Editing a nanobody against a bacterial DUF3224 protein

The target was a bacterial DUF3224 domain-containing protein, or possibly one domain of it, and the binder was a nanobody of 115 residues. All structures and binding effects described here were computed, and none was measured.

Target sequence: MNPIAKGHFDIQLEPQTLSGVAESTGLGRLSLNKTYHGDLQATSQGEMLSFRSSTQGSAGYVAMEKVSGTLHGRSGTFVLQHSATMTRGAPAQSIDVVPDSGTDALSGISGSLIITIADGKHFYAFDYALPEARDGAHG

Starting nanobody: EVQLVESGGGLVQTGDSLRLSCAASGSILGILDEAWFRQAPGKQRELVARVFVMGIITYADFAKVRFTISRDTAKQTVYLQMSSLRPEDTAVYYCAVYKRGKTYWGQGTQVTVSS

Predicted complex (target, then binder):
Amino acid sequence: MNPIAKGHFDIQLEPQTLSGVAESTGLGRLSLNKTYHGDLQATSQGEMLSFRSSTQGSAGYVAMEKVSGTLHGRSGTFVLQHSATMTRGAPAQSIDVVPDSGTDALSGISGSLIITIADGKHFYAFDYALPEARDGAHG
Amino acid sequence: EVQLVESGGGLVQTGDSLRLSCAASGSILGILDEAWFRQAPGKQRELVARVFVMGIITYADFAKVRFTISRDTAKQTVYLQMSSLRPEDTAVYYCAVYKRGKTYWGQGTQVTVSS
């Protein structure tokens, strides 16, 4: 059974200029900056590309963010990749650790994260694994 | 072109709640975010809150506790729920959308909070 880190985060998104080839596509580009609270105590920086279609409630985004801080007392960095859609109001998301992106005490980290938005707040549940945690964390 | 119409403003007392609405008409293709801004007399227009694709939300620090932005995608409507209102919240509140590098503004709705 993998540990699950839970908490909430604050996020700032800032519109950015698209590359010249993408100027007329209707895509959005955003920088992101997060502060994670709870079991993951970290900051992150990254990039997001997004699109909202002409159909109400349909949209998607992709993002990459580098997370730096402490996860259940272990310090290091790792990268999360996001792929998410909304289909006429129905959300679907995949947010995963980029393979071999972990450093320091987080070297070898893998896992998946779920974001839930409620009452204007962003909650996360991060189901992760570390190689040493699998072999003998429980003795 | 997108057009925005705000409603729900008015005169209220300290401690009251108020819900602002912003109805969008026209094309929503390529809208990056919807936002609420406010402008008090003699002050610069300031961001209150934004809602992005997928319902991702950001707030200005002053709004984080007492205000909630939300979007009803079926109705193309964005709301600002304001609670525990104070006299310093008195301002014209503007709805805005950011689309293809350009911000589109509504006409604004006045909120006045008396003692």

Residues are numbered sequentially along each chain, without an antibody numbering scheme. The starting design sat mainly against the target's strands, using its first two binding loops, CDR1 and CDR2. In CDR1, Ile28 and Leu29 lay along the target's stretch from Phe51 to Ser54, and Leu32 rested on the target's Pro15, Gly28 and Leu30. The target's Arg52 made a backbone hydrogen bond with the binder's Gly30 and a salt bridge with its Glu34.

In CDR2, Phe52 lay against the target's Leu13 and Leu30, Met54 against its Ala59, Tyr61, Thr85 and Met86, and Ile56 against its Ile11 and Leu13. From CDR3, Tyr98 reached the target's Pro15. Each candidate carried one edit to the nanobody and was compared with the baseline, the best design up to that point.

Candidate 1. Ile56 to Thr reduced predicted binding. The CDR2 isoleucine had packed against the target's Ile11 and Leu13, and with threonine the model could not place the nanobody reliably. Threonine is also branched, but it is smaller and carries a hydroxyl, so it probably offered too little nonpolar surface to these greasy neighbours. The starting design remained the baseline.

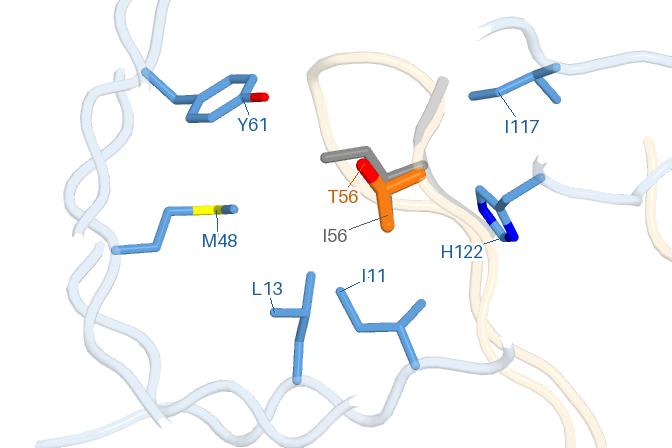
Ile56 to Thr near the target's Ile11, Leu13 and Tyr61, with the old side chain gray, the new one orange and target residues blue. In every panel, a dashed line is a polar contact in that particular model; a bond that most other predictions lack is treated as absent in the text.

Candidate 2. Leu29 to Ser, in CDR1, left predicted binding essentially unchanged. Leucine had touched the target's Phe51 and Ser53, whereas serine settled against its Ser54, and the binder's Thr58 picked up a contact with the target's Gln12. Either the leucine contributed little or the new contacts made up for it. The edit was not kept.

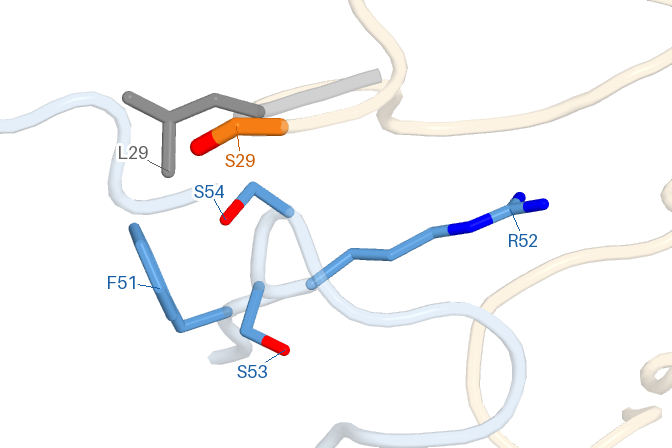
Leu29 to Ser beside the target's Phe51, Arg52, Ser53 and Ser54.

Candidate 3. With Glu34 to Met, the nanobody was predicted to bind far worse. The glutamate had formed the salt bridge with the target's Arg52, which a neutral methionine cannot do, and no dependable arrangement of the complex emerged. The binder's own Arg71 also lay near that arginine, so the negative charge may have eased a repulsion as well as providing an attraction. Glu34 stayed.

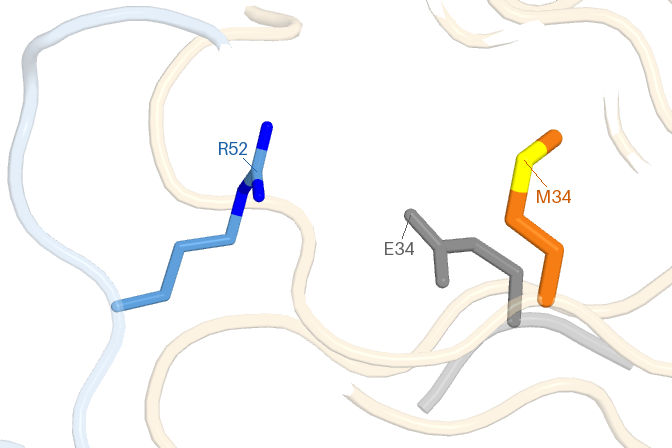
Glu34 to Met with the target's Arg52.

Candidate 4. Phe52 to Leu, in CDR2, was predicted to diminish binding, and the baseline stood. The ring had spanned the target's Leu13 and Leu30, but leucine reached only Leu13. In CDR1, Gly30 lost its hydrogen bond to the target's Arg52, while Leu29 and Leu32 lost some packing. New hydrogen bonds, from the backbones of the binder's Ile31 and Tyr59 to the target's Arg52 and Gln12 respectively, apparently did not compensate. Being hydrophobic seemed insufficient without the ring's breadth.

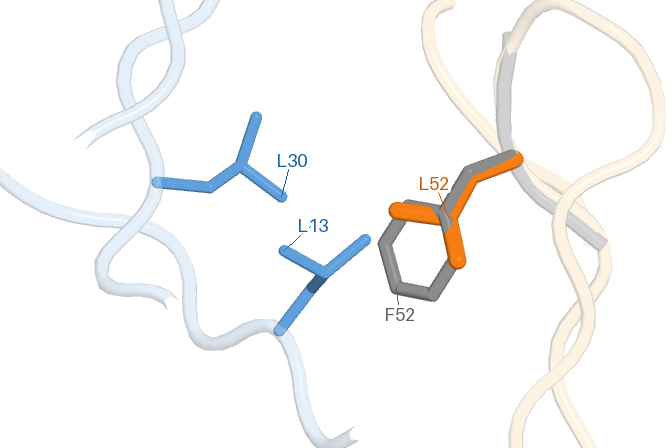
Phe52 to Leu against the target's Leu13 and Leu30.

Candidate 5. Phe52 to Asp made the nanobody much less likely to bind, by the model. Phenylalanine's packing on the two target leucines gave way to a complex that could not be modelled with confidence. Aspartate is short and charged, and burying it here would presumably cost it its surrounding water while leaving the leucines poorly covered. It was discarded.

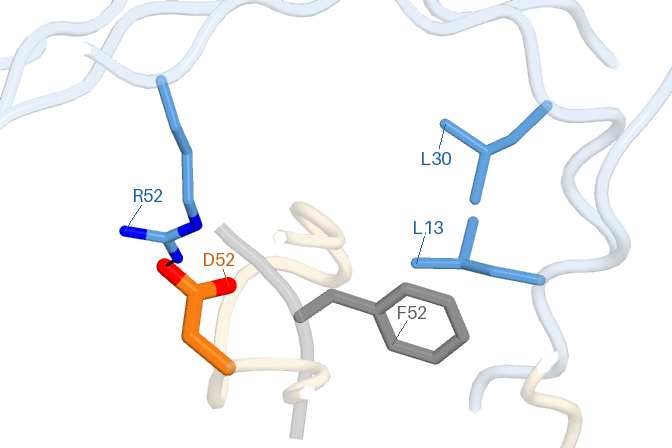
Phe52 to Asp near the target's Leu13, Leu30 and Arg52.

Candidate 6. Predicted binding was sharply reduced by Arg50 to Glu. This CDR2 arginine had only grazed the target's Leu13 and Pro15, yet the variant found no convincing position on the target. Such light contacts do not explain the loss. Reversing the charge may have upset the nanobody's own surface, including Glu34 on the neighbouring strand. Arg50 was retained.

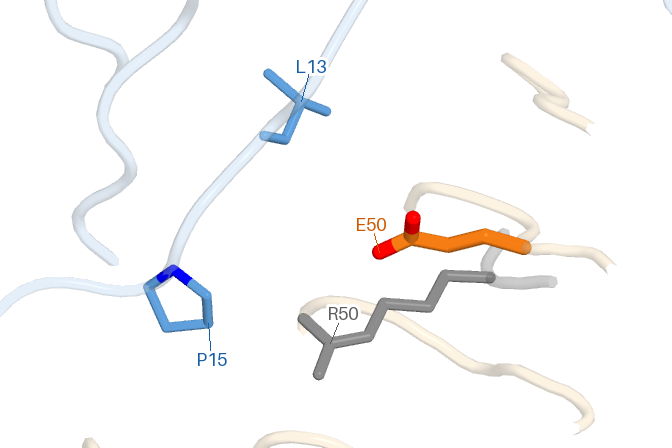
Arg50 to Glu near the target's Leu13 and Pro15.

Candidate 7. Gly55 to Phe was predicted to bind far worse and was dropped. The CDR2 glycine had just brushed the target's Ile117, and with phenylalanine the placement became uncertain. Glycine fits tight spaces and allows backbone angles that other residues resist, so the ring may have crowded the interface or distorted the loop.

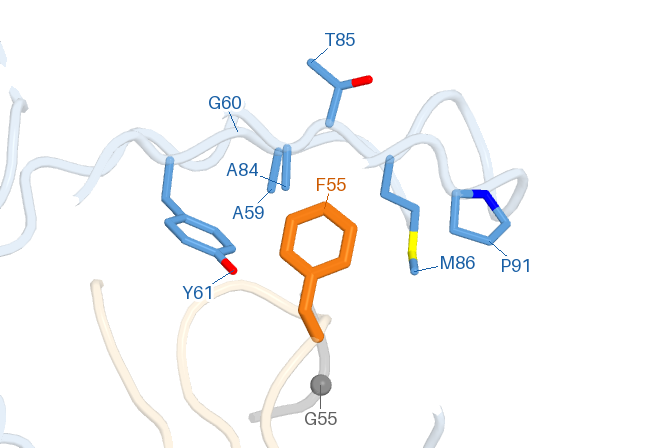
Gly55 to Phe with the target's Ala59, Tyr61, Ala84, Thr85 and Met86.

Candidate 8. For Phe52 to Arg, predicted binding was again greatly reduced, leaving the baseline as it was. No reliable complex replaced the one in which the ring covered the target's Leu13 and Leu30. Arginine has ample length but ends in a charge. Together with the leucine and aspartate results, this suggested that the position needed to be both large and nonpolar.

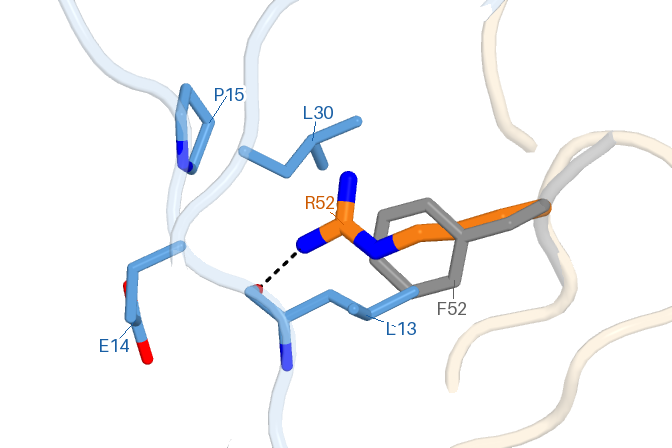
Phe52 to Arg near the target's Leu13, Glu14, Pro15 and Leu30.

Candidate 9. Tyr98 to Arg, in CDR3, was predicted to boost binding greatly. Arginine packed on the target's Pro15, just as tyrosine had. Elsewhere the binder's Ile57 gained contact with the target's Gly120, while its Leu32 left the target's Gly28 and its Ile56 left the target's Leu13. These shifts do not account for so large a gain, though arginine's flexibility or charge may have helped. This candidate became the baseline.

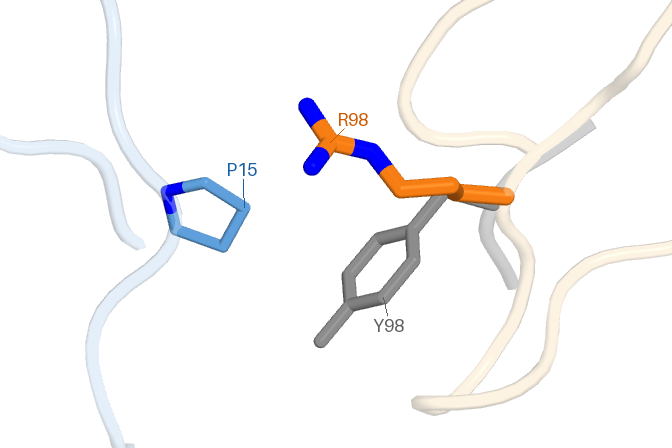
Tyr98 to Arg against the target's Pro15.

Candidate 10. Leu32 to Val left the nanobody far less likely to bind, by the model. The CDR1 leucine had packed on the target's Pro15 and Leu30, but valine only skimmed its Gly28 and Leu30. The binder's Ile28 and Leu29 also lost contacts with the target's loop around Ser54, although its Met54 gained the target's Ala59. One carbon shorter, valine probably could not reach far enough to seat CDR1. Leucine was kept.

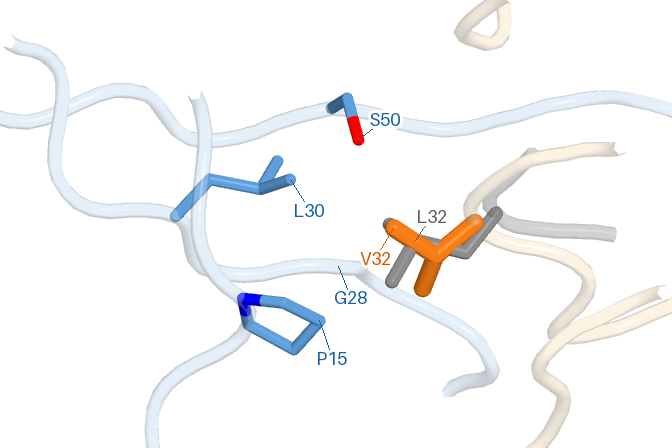
Leu32 to Val among the target's Pro15, Gly28, Leu30 and Ser50.

Candidate 11. With Ile28 to Thr, predicted binding was heavily reduced. Isoleucine had rested on the target's Ser54 and Gln56, whereas threonine held no consistent contact. Next door, the binder's Leu29 came away from the target's Phe51 and Ser53, and its Gly30 lost the backbone bond to the target's Arg52. Small gains at the binder's Leu32, Met54 and Thr58 did not rescue it. A nonpolar side chain seemed to hold this part of CDR1 in place, and the baseline did not change.

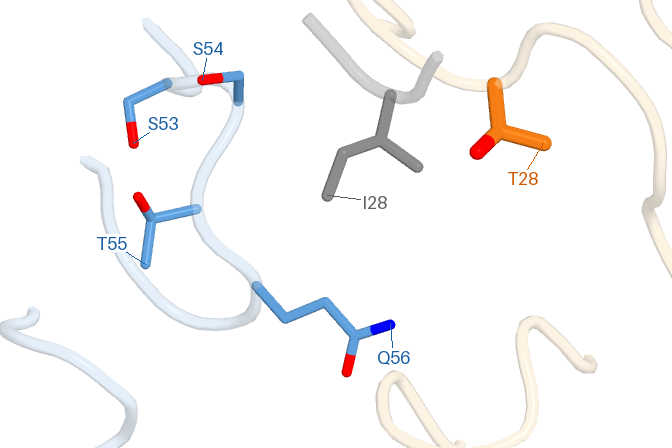
Ile28 to Thr beside the target's Ser53, Ser54, Thr55 and Gln56.

Candidate 12. Tyr59 to Ser improved predicted binding. The CDR2 tyrosine had only glanced off the target's Gly120, and serine made no lasting contact at all, while the binder's Met54 gained packing on the target's Pro91. Removing a bulky ring at the edge may have let the loop settle, but the contacts leave the cause unclear. The new baseline carried both Arg98 and Ser59.

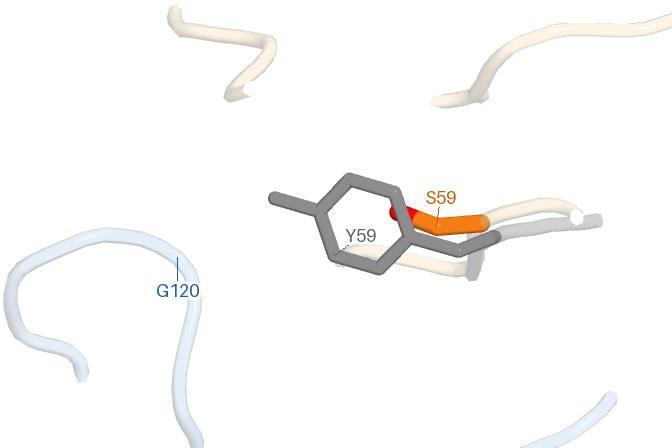
Tyr59 to Ser near the target's Gly120.

Candidate 13. Ile28 to Val was predicted to bind about as well as the baseline and was not adopted. Isoleucine was by then touching the target's Arg52, Ser54 and Gln56. Valine kept Arg52 and Ser54, while the binder's Thr58 lost the target's Gln12. Valine and threonine have nearly the same shape, so their different outcomes suggested that polarity had been threonine's problem, more than size.

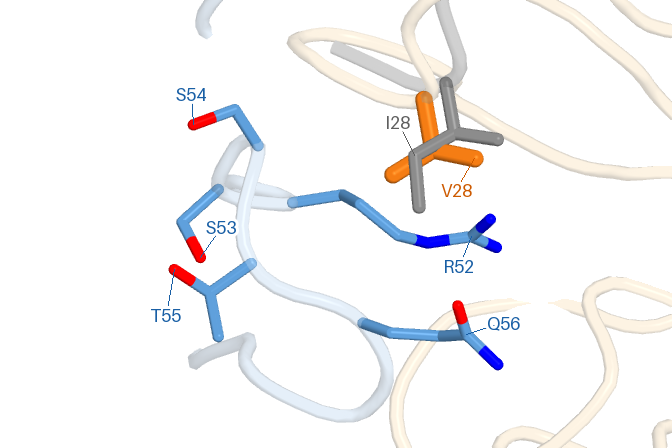
Ile28 to Val along the target's stretch from Arg52 to Gln56.

Candidate 14. Leu32 to Arg was predicted to diminish binding severely. In place of leucine's packing on the target's Pro15 and Leu30, arginine made only faint contact with those residues and with its Gln16, Gly28 and Arg29. The binder's Gly30 lost its backbone bond to the target's Arg52, and its Met54 lost the target's Pro91. A long, charged chain apparently fitted this nonpolar spot poorly, and it was rejected.

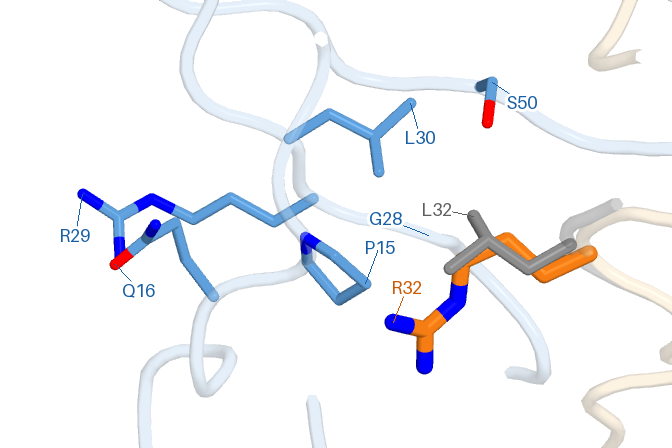
Leu32 to Arg near the target's Pro15, Gln16, Gly28, Arg29 and Leu30.

Candidate 15. Leu32 to Tyr also made binding much less likely, by the model. Where leucine had nestled against the target's Pro15 and Leu30, tyrosine yielded no trustworthy complex, perhaps because its rigid ring was too large. With shorter, charged and aromatic replacements all faring badly, the site appeared closely matched to leucine, which stayed.

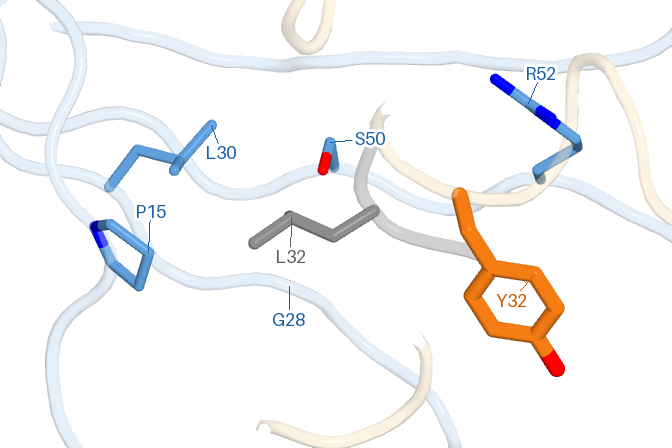
Leu32 to Tyr, laid onto the earlier design's pose, near the target's Pro15, Gly28, Leu30 and Arg52.

Candidate 16. Gly55 to Arg greatly reduced predicted binding and was set aside. Glycine's light touch on the target's Ile117 again gave way to an uncertain placement. Arginine and phenylalanine differ chemically but share bulk, which pointed to a need for space or for glycine's backbone freedom.

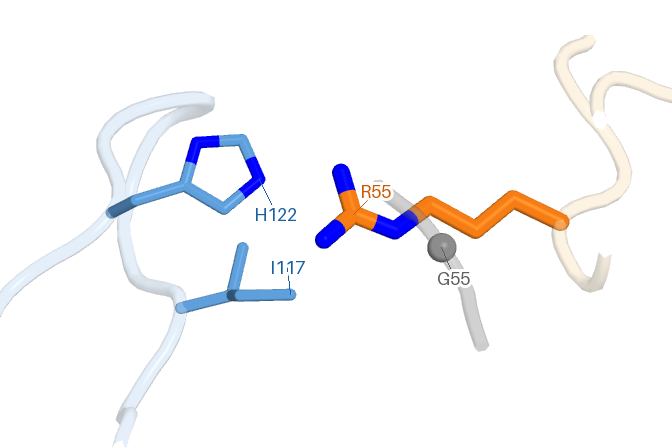
Gly55 to Arg near the target's Ile117 and His122.

Candidate 17. With Ile56 to Tyr, the nanobody was predicted to bind better. In the baseline, isoleucine packed only on the target's Ile11. Tyrosine reached the target's Phe9, Met48, Tyr61, Ile115, Ile117 and His122, and formed a hydrogen bond with Tyr61. The binder's Met54 and Thr58 gave up contacts with the target's Pro91 and Ile11, respectively. The ring seemed to fill a largely hydrophobic pocket that isoleucine could not, consistent with the smaller threonine doing worse. This candidate became the baseline.

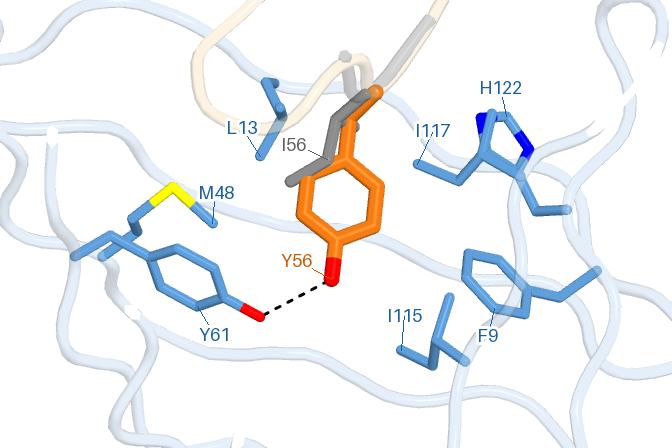
Ile56 to Tyr among the target's Phe9, Met48, Tyr61, Ile115, Ile117 and His122.

Candidate 18. Leu29 to Ser, tried on this newer baseline, left predicted binding about the same. Leucine had touched the target's Phe51, Ser53 and Ser54, and serine kept only Ser54. The same result in two backgrounds suggested that leucine's extra contacts added little. The edit was not carried forward.

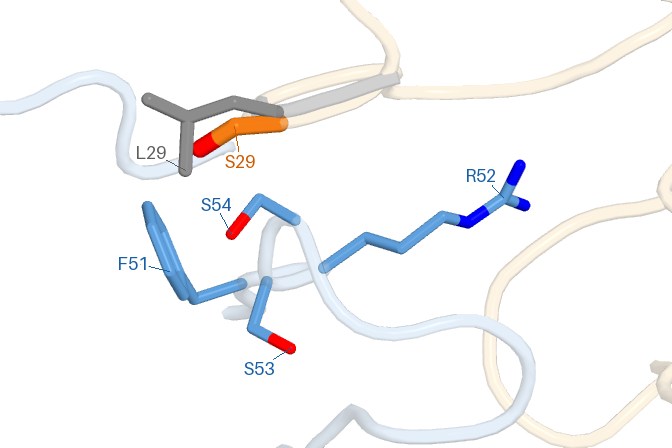
Leu29 to Ser alongside the target's stretch from Phe51 to Ser54.

The best design overall was candidate 17, which combined Tyr98 to Arg, Tyr59 to Ser and Ile56 to Tyr. It was predicted to bind far better than the starting design, and its interface was modelled with confidence.

Final nanobody: EVQLVESGGGLVQTGDSLRLSCAASGSILGILDEAWFRQAPGKQRELVARVFVMGYITSADFAKVRFTISRDTAKQTVYLQMSSLRPEDTAVYYCAVRKRGKTYWGQGTQVTVSS

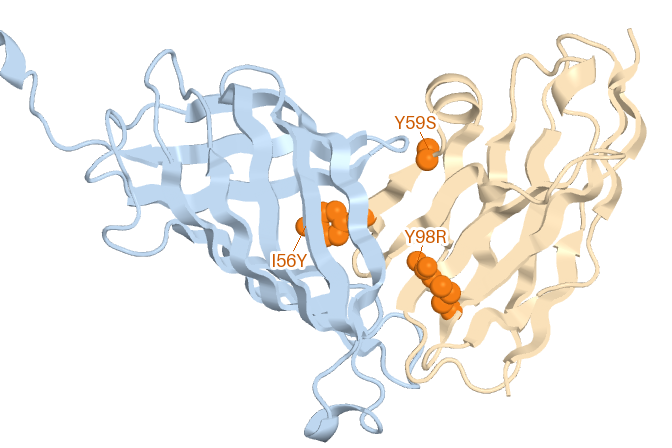
The whole final complex, with the target pale blue, the binder pale orange and the side chains that differ from the start as orange spheres.

Against this target, the predictions favored well-fitted hydrophobic side chains alongside a salt bridge. On the binder, that meant Phe52 across the target's Leu13 and Leu30, Leu32 against its Pro15 and Leu30, and Tyr56 in the pocket around its Phe9, Tyr61 and Ile117. The target's Arg52 was best met by the binder's acidic Glu34 and the backbone of its Gly30, supported by a nonpolar isoleucine or valine at position 28. Arginine was preferred to tyrosine at binder position 98 and serine to tyrosine at 59, for less clear reasons, while position 29 accepted leucine or serine. The predictions argued against charge or reduced size at binder positions 32 and 52, tyrosine at 32, threonine at 28 or 56, bulk in place of Gly55, and removing the charge of Glu34 or reversing that of Arg50.